An aspartate set among leucine-rich loops marks the site on cilia- and flagella-associated protein 43 where a nanobody is modelled to bind. All the structures and binding effects that follow are computed, not measured.

Target sequence: MATNVPGEVVAFSDRRLKPIIYIYSFPSLTRKIKLKGDILLDYNLLCFSYCGTYLASYSSLPEFELALWNWEANVILCKKSNPGMDVSQMTFNPMNWRQMCLSSPSAVSVWTIERSNQEHHFRISRKMIYILCFTQLCTAGLRQATCTLGVRRVIF

Starting nanobody: DVQLVESGGGSVQAGGSLRLSCAASGRTEGIYKAAWFRQAPGKEREFVVAIRTNGGIRSYADSVKGRFTISVDNAKDTVYLQMNSLKPEDTAVYYCAAYIDRRRRGRYSFYWGLGTQVTVSS

The predicted pose of the binder on its target:
């Protein structure tokens, strides 16, 4: 489940084969949109961009797929296979929707969303493998233009 | 830590059956998702079947539908693949993969097995 800023909508997926992402208005809970992708079992993570226009989805086994949606248009803008196998947290840079951070117990990766000839693509900008167990994630208080690890801030 | 160990591979004639097992060793809170993949010589690894244990949702590759069945026994932390009506094209190394709860609150980690050989002769 995810909510946009300022909390106008909520997103969640159902629990069926080829699940659907539902987006409802909040607090009225009137259903707004169904997003139908091609993953088989479930969406592990859903996250809205800070501006509210974009939704990111991640499915682990068996697809390992990161997808970017323009949810109001009901369109997938781009996908990336194998962005990470045990991703546990996913967020947009609140200052720049074209930058995302994926974190797992073993690594943090930073991804840039690029547009070329009206097509969008994910490109990995940085990957850091944890040497120590960190609790600092991209959603910490340094949301401007940086992704923060528990040791120090990381310059992208 | 957690390791996935496959067993049950071997040689069988076409039309035969085999049952693969994939046991998670170590401390687990249960298997949330599991899958089998296979890799034939000179080919890329391909998806065979997956299950999400919460709700019993299963998905099969078209080439194995009706012949293969995945199941999970969370009391034994074991994933099974029942393979019936085997064909020579099913010959491959079969890999188990699982998404396992190692911590309370649904924090999951992903593991691969080492693989087990299945050979189906004409």
């Amino acid at each position: 489940m995810a909510t946009n800023v300022p909390g106008e909508v909520v997103a969640f997926s159902d629990r069926r084969l080829k699940p659907i992402i539902y987006i409802y208005s909040f607090p009225s809970l009137t259903r707004k949109i169904k997003l139908k992708g091609d993953i088989l079992l479930d969406y592990n993570l859903l996250c809205f961009s800070y501006c509210g226009t974009y939704l990111a989805s991640y499915s682990s086994l068996p697809e390992f797929e990161l997808a970017l949606w323009n949810w109001e248009a009901n369109v997938i803008l781009c996908k990336k296979s194998n962005p990470g196998m045990d991703v546990s947290q996913m967020t947009f840079n609140p200052m720049n929707w074209r930058q995302m951070c994926l974190s797992s117990p073993s690594a943090v990766s930073v991804w840039t969303i690029e547009r070329s000839n009206q097509e969008h693509h994910f490109r990995i900008s940085r990957k850091m493998i944890y040497i120590l167990c960190f609790t600092q994630l991209c959603t910490a208080g340094l949301r401007q233009a940086t992704c923060t690890l528990g040791v120090r801030r990381v310059i992208f | 830590d957690v390791q996935l160990v496959e067993s049950g591979g071997g040689s069988v004639q076409a039309g035969g059956s085999l049952r693969l097992s994939c046991a998670a060793s170590g401390r687990t809170e249960g298997i949330y998702k599991a899958a089998w993949f296979r890799q034939a010589p000179g080919k890329e690894r391909e998806f065979v079947v997956a299950i999400r244990t919460n709700g019993g949702i299963r998905s099969y590759a078209d080439s194995v539908k009706g012949r293969f069945t995945i199941s999970v026994d969370n009391a034994k932390d074991t994933v099974y693949l029942q393979m019936n009506s085997l064909k020579p094209e099913d010959t491959a190394v079969y890999y188990c993969a699982a998404y396992i709860d190692r911590r309370r609150r649904g924090r999951y980690s992903f593991y691969w097995g080492l693989g087990t050989q299945v050979t189906v002769s004409s």

Numbering is sequential along each chain, not by an antibody scheme. The aspartate is the target's D42, met by the binder's Y32, K33 and R52. Nearby, the target's L40, L41, L61 and P62 form a hydrophobic surface. Each variant is made from, and compared with, the parent sequence, meaning the best binder so far.

How do Y32->K and A35->F rate as a modification to binding? Very harmful, the prediction says. In the parent's CDR1, Y32 hydrogen-bonds to the target's D42, and A35 rests against its L61. The variant cannot be placed reliably. The lost tyrosine or crowding by phenylalanine could be responsible.

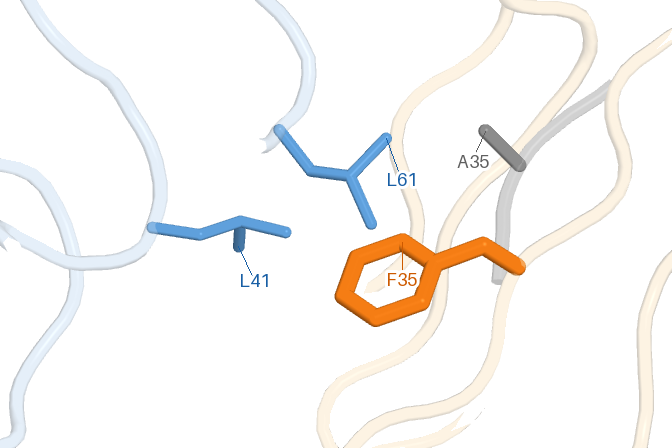
A35->F beside target L41 and L61, with the old side chain gray, the new one orange and the target's residues blue. In every panel, a dashed line is a polar contact in that particular model; the text counts only contacts that most of the models share.

Do R52->K and A97->G sacrifice binding strength? Yes, predicted strength falls. R52 in CDR2 hydrogen-bonds to the target's backbone at R15 and L41, while A97 in CDR3 grazes its L61. Lysine keeps the charge but may not reproduce arginine's branched hydrogen bonding. With an uncertain pose and paired swaps, the cause stays open.

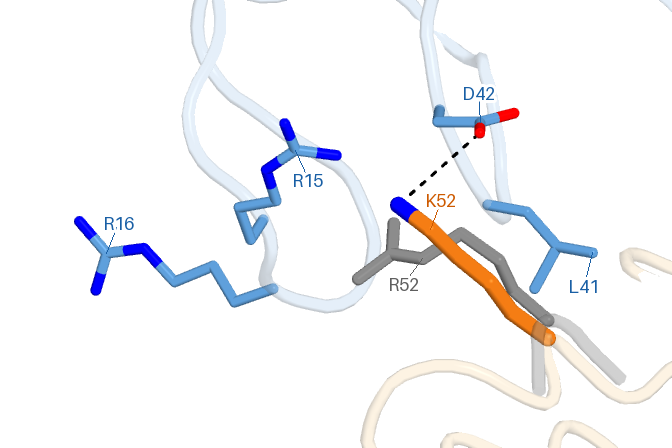
R52->K with target R15, R16, L41 and D42.

What's the binding verdict on S59->D? Unfavorable: much weaker predicted binding. S59 in CDR2 lies against the target's L40. No dependable pose emerges, but a carboxylate would plausibly pay dearly for shedding water beside a leucine.

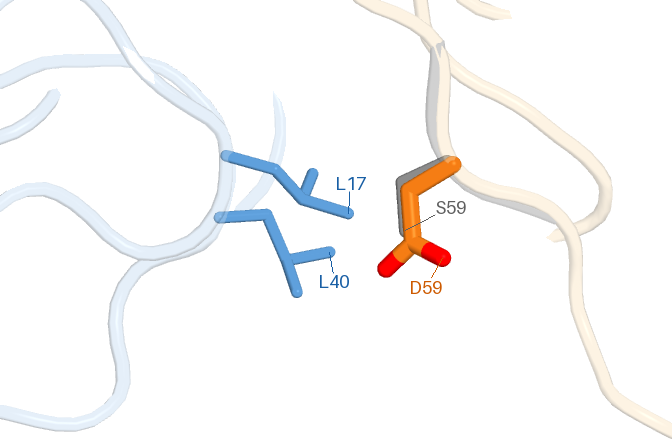
S59->D, laid onto the parent's pose, near target L17 and L40.

How do A50->W and A97->V rate? Severely harmful, by computation. A50 in CDR2 nestles against the target's L41 and P62, and the binder's A97 lies near target L61. Both swaps add bulk, so crowding is a reasonable guess, though the variant's placement is too uncertain to confirm it.

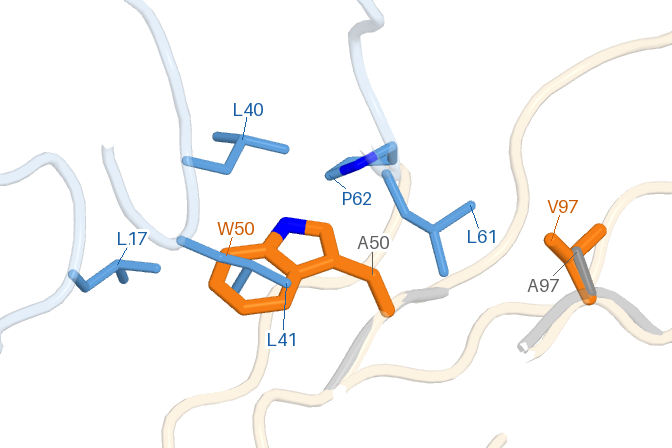
A50->W and A97->V, laid onto the parent's pose, among target L40, L41, L61 and P62.

Does R52->Q sacrifice binding strength? Yes, a great deal in the model. Glutamine is neutral and shorter than arginine, and may fail to reach the target's backbone at R15 and L41. The new pose is unresolved, but removing a positive charge near the target's R15 brings no net benefit.

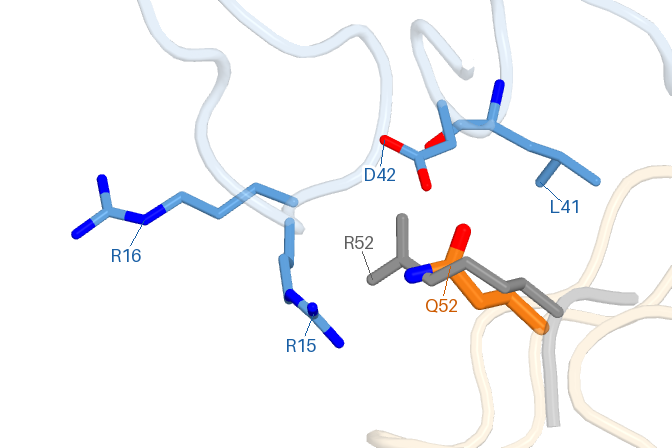
R52->Q with target R15, R16, L41 and D42.

What's the verdict on K33->W with A98->N? Unfavorable: binding is expected to be far weaker. K33 in CDR1 forms a salt bridge with the target's D42 and hydrogen-bonds to its N44, S60 and L61 backbone. A98 in CDR3 only brushes that leucine. Losing the lysine's network seems the likelier cause, although the swaps are not separated and the variant has no trustworthy pose.

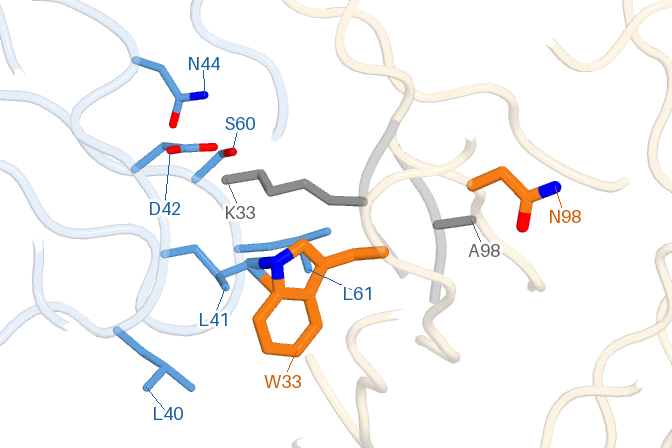
K33->W and A98->N with target D42, N44, S60 and L61.

How do Y32->A and S59->V rate? Neutral, according to the prediction, so the starting design remains the parent sequence. The binder's A32 gives up the hydrogen bond to target D42, while its V59 keeps contact with target L40. Y99 in CDR3 gains a hydrogen bond to the target's N44. Either Y32 is dispensable or these changes offset its loss.

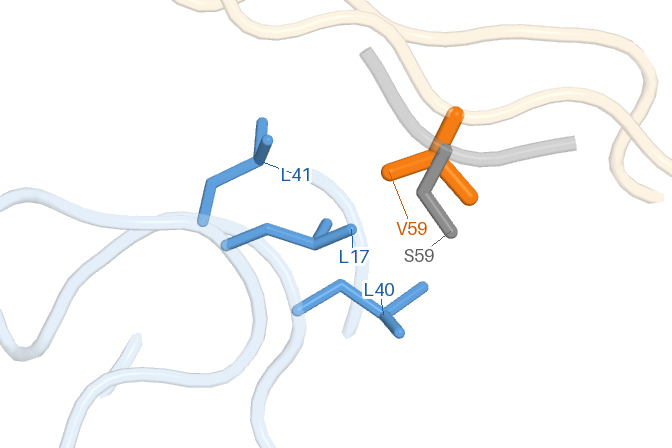
S59->V near target L17, L40 and L41.

Does F110->A sacrifice binding strength? No, predicted strength improves, and this variant becomes the parent sequence. F110 in CDR3 leans on the target's L61, F64 and M85. Alanine retains the F64 contact and adds a backbone hydrogen bond to target D86, while the binder's Y99 settles against target L61. Removing the ring may let the loop seat more comfortably.

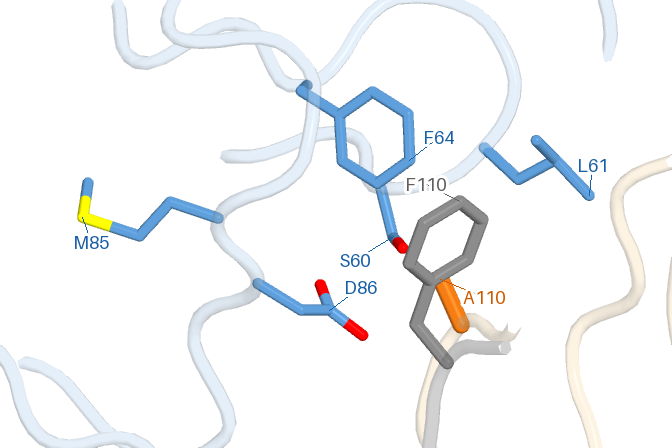
F110->A with target L61, F64, M85 and D86.

What's the binding verdict on S59->L? Unfavorable: weaker computed binding. Leucine touches the target's L40 as serine does, but other contacts rearrange. The binder's F37, F47 and A110 lose the target's P62, L40 and F64, respectively, while its F37, R107 and W112 pick up target F64, Q89 and M85. The larger side chain may displace framework packing that the new contacts cannot replace.

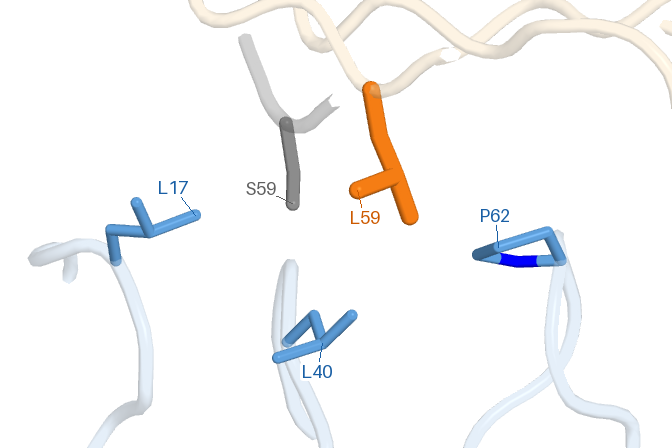
S59->L near target L17, L40 and P62.

How do N54->D and I57->G rate? Beneficial, the model suggests, and both CDR2 swaps carry forward. In the parent, N54 only skims the target's R15, whereas aspartate forms a salt bridge with it. Glycine surrenders most of the isoleucine's contact with target L17. The charge pair is the natural explanation, though neither swap is tested alone.

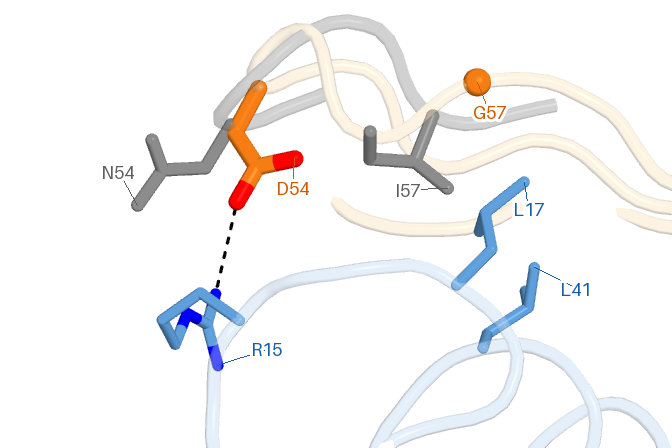
N54->D and I57->G with target R15, L17 and L41.

Do K33->Y and Y99->I sacrifice binding strength? Yes, predicted strength drops sharply. The lysine's salt bridge to target D42 and its hydrogen bonds vanish, as does the bond from the binder's Y99 to target N44. The nanobody adopts a different pose, with Y33 against the target's L61 and P62, and I99 against its L41 and L61. Hydrophobic contact appears a poor substitute for the polar network.

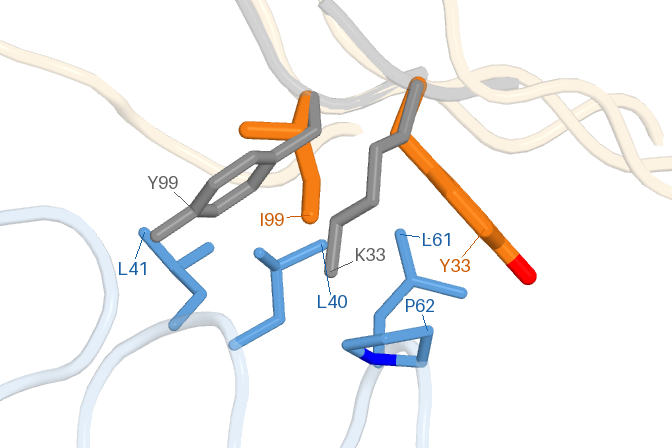
K33->Y and Y99->I, with the old binder laid onto the new pose, near target L40, L41, L61 and P62.

What's the verdict on R52->Y? Unfavorable: modelled binding weakens. Tyrosine hydrogen-bonds to the target's D42 but lacks arginine's bonds to the backbone of R15 and L41. The pose shifts, and although the framework gains contacts, the binder's Y32 loses target D42 and its K33 loses target L41. Arginine may help keep CDR1 aligned as well.

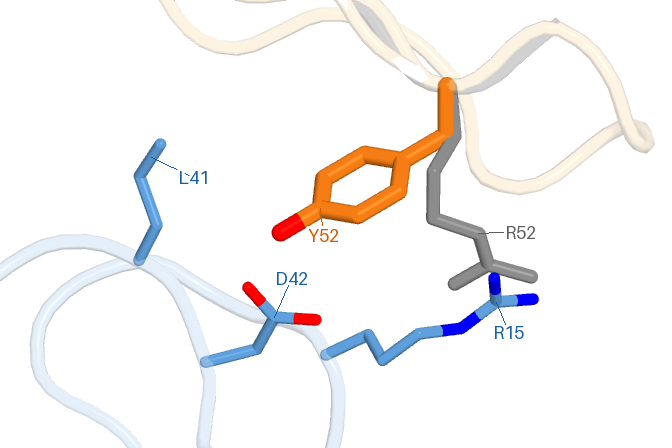
R52->Y, with the old binder laid onto the new pose, beside target R15, L41 and D42.

How do T28->D and R58->A rate? Beneficial in the prediction, and both join the parent sequence. Position 28 in CDR1 has no lasting target contact before or after, and position 58 in CDR2 only grazes target L17 either way. Elsewhere, the binder's S109 gains a hydrogen bond to target D86. The swapped residues' own contacts do not explain the improvement.

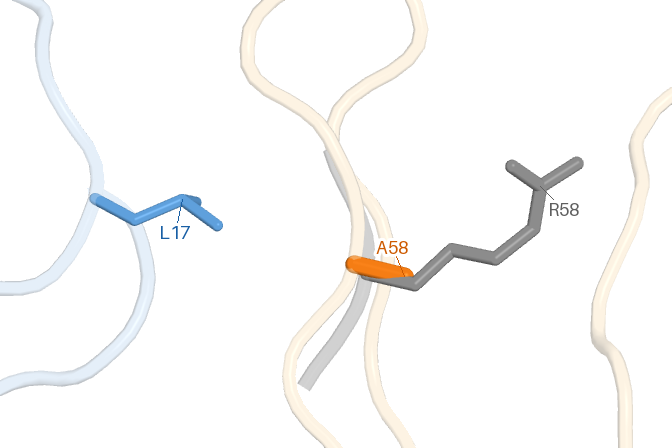
R58->A near target L17.

Do Y32->W and R52->Y sacrifice binding strength? Yes, the computed loss is large. The binder's W32 keeps a hydrogen bond to target D42, and its Y52 bonds to that residue's backbone while spreading across target R15, R16, L17 and L41. However, arginine's backbone bonds are gone, and the binder's K33 no longer sits snugly against D42. Broader aromatic contact seems not to compensate.

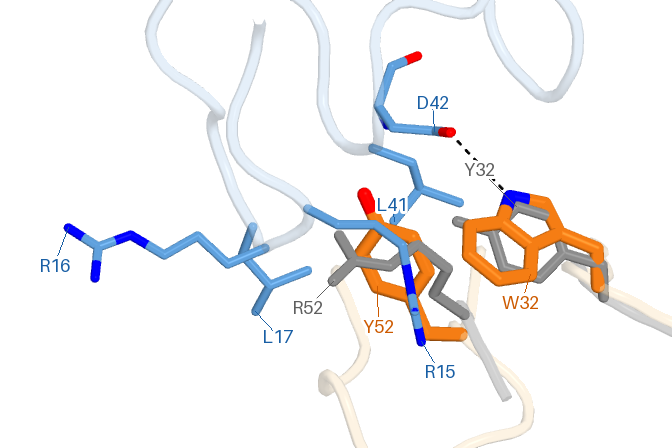
Y32->W and R52->Y with target R15, R16, L17, L41 and D42.

What's the binding verdict on A97->P? Unfavorable: weaker binding is predicted. The parent's A97 now rests on target L61, and so does proline. The binder's R52 gains contact with target R15, but its S59, Y99 and A110 lose the target's L40, L61 and F64, respectively. Proline's constrained backbone may distort the base of CDR3.

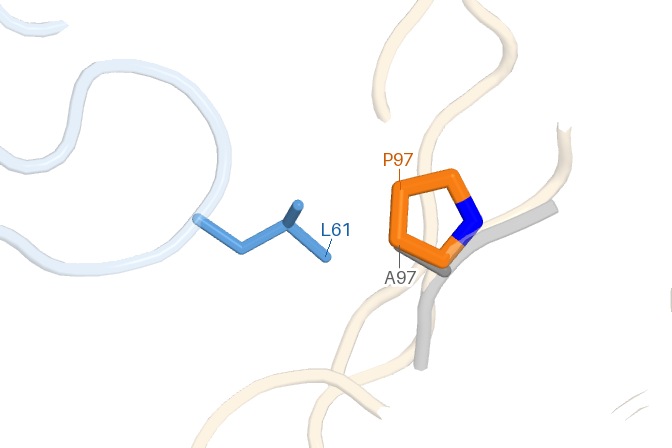
A97->P beside target L61.

The best design carries T28->D, N54->D, I57->G, R58->A and F110->A. It is predicted to bind far better than the start, with a confidently modelled interface.

Final nanobody: DVQLVESGGGSVQAGGSLRLSCAASGRDEGIYKAAWFRQAPGKEREFVVAIRTDGGGASYADSVKGRFTISVDNAKDTVYLQMNSLKPEDTAVYYCAAYIDRRRRGRYSAYWGLGTQVTVSS

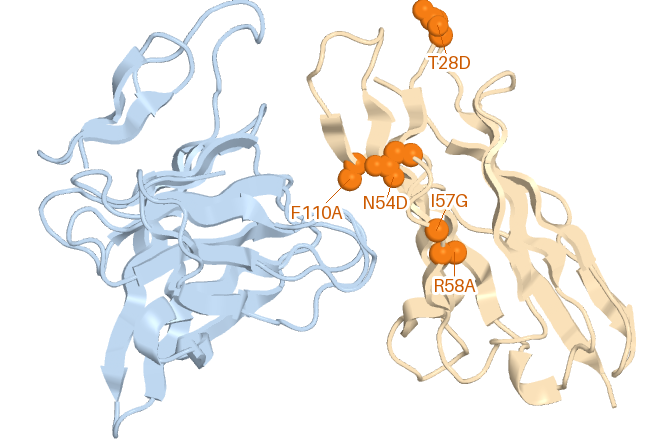
The whole final complex, with the target pale blue, the binder pale orange and side chains that differ from the start as orange spheres.

The predictions favor a binder with K33 joining the target's D42, N44 and S60, and R52 holding the target's backbone at R15 and L41. Every variant that replaces either fares worse. They also favor alanine over phenylalanine at binder position 110, where the backbone can then reach target D86. An aspartate at binder position 54, facing target R15, looks useful too, though that evidence comes from a paired swap.

Against the target's hydrophobic surface, the favored binder keeps framework F37 and F47 alongside small residues at 35, 50 and 97. Its position 59 suits serine and appears to tolerate valine. The swaps to avoid are aspartate or leucine at 59, proline at 97, aromatic replacements for K33 or R52, and probably large rings at 35 or 50.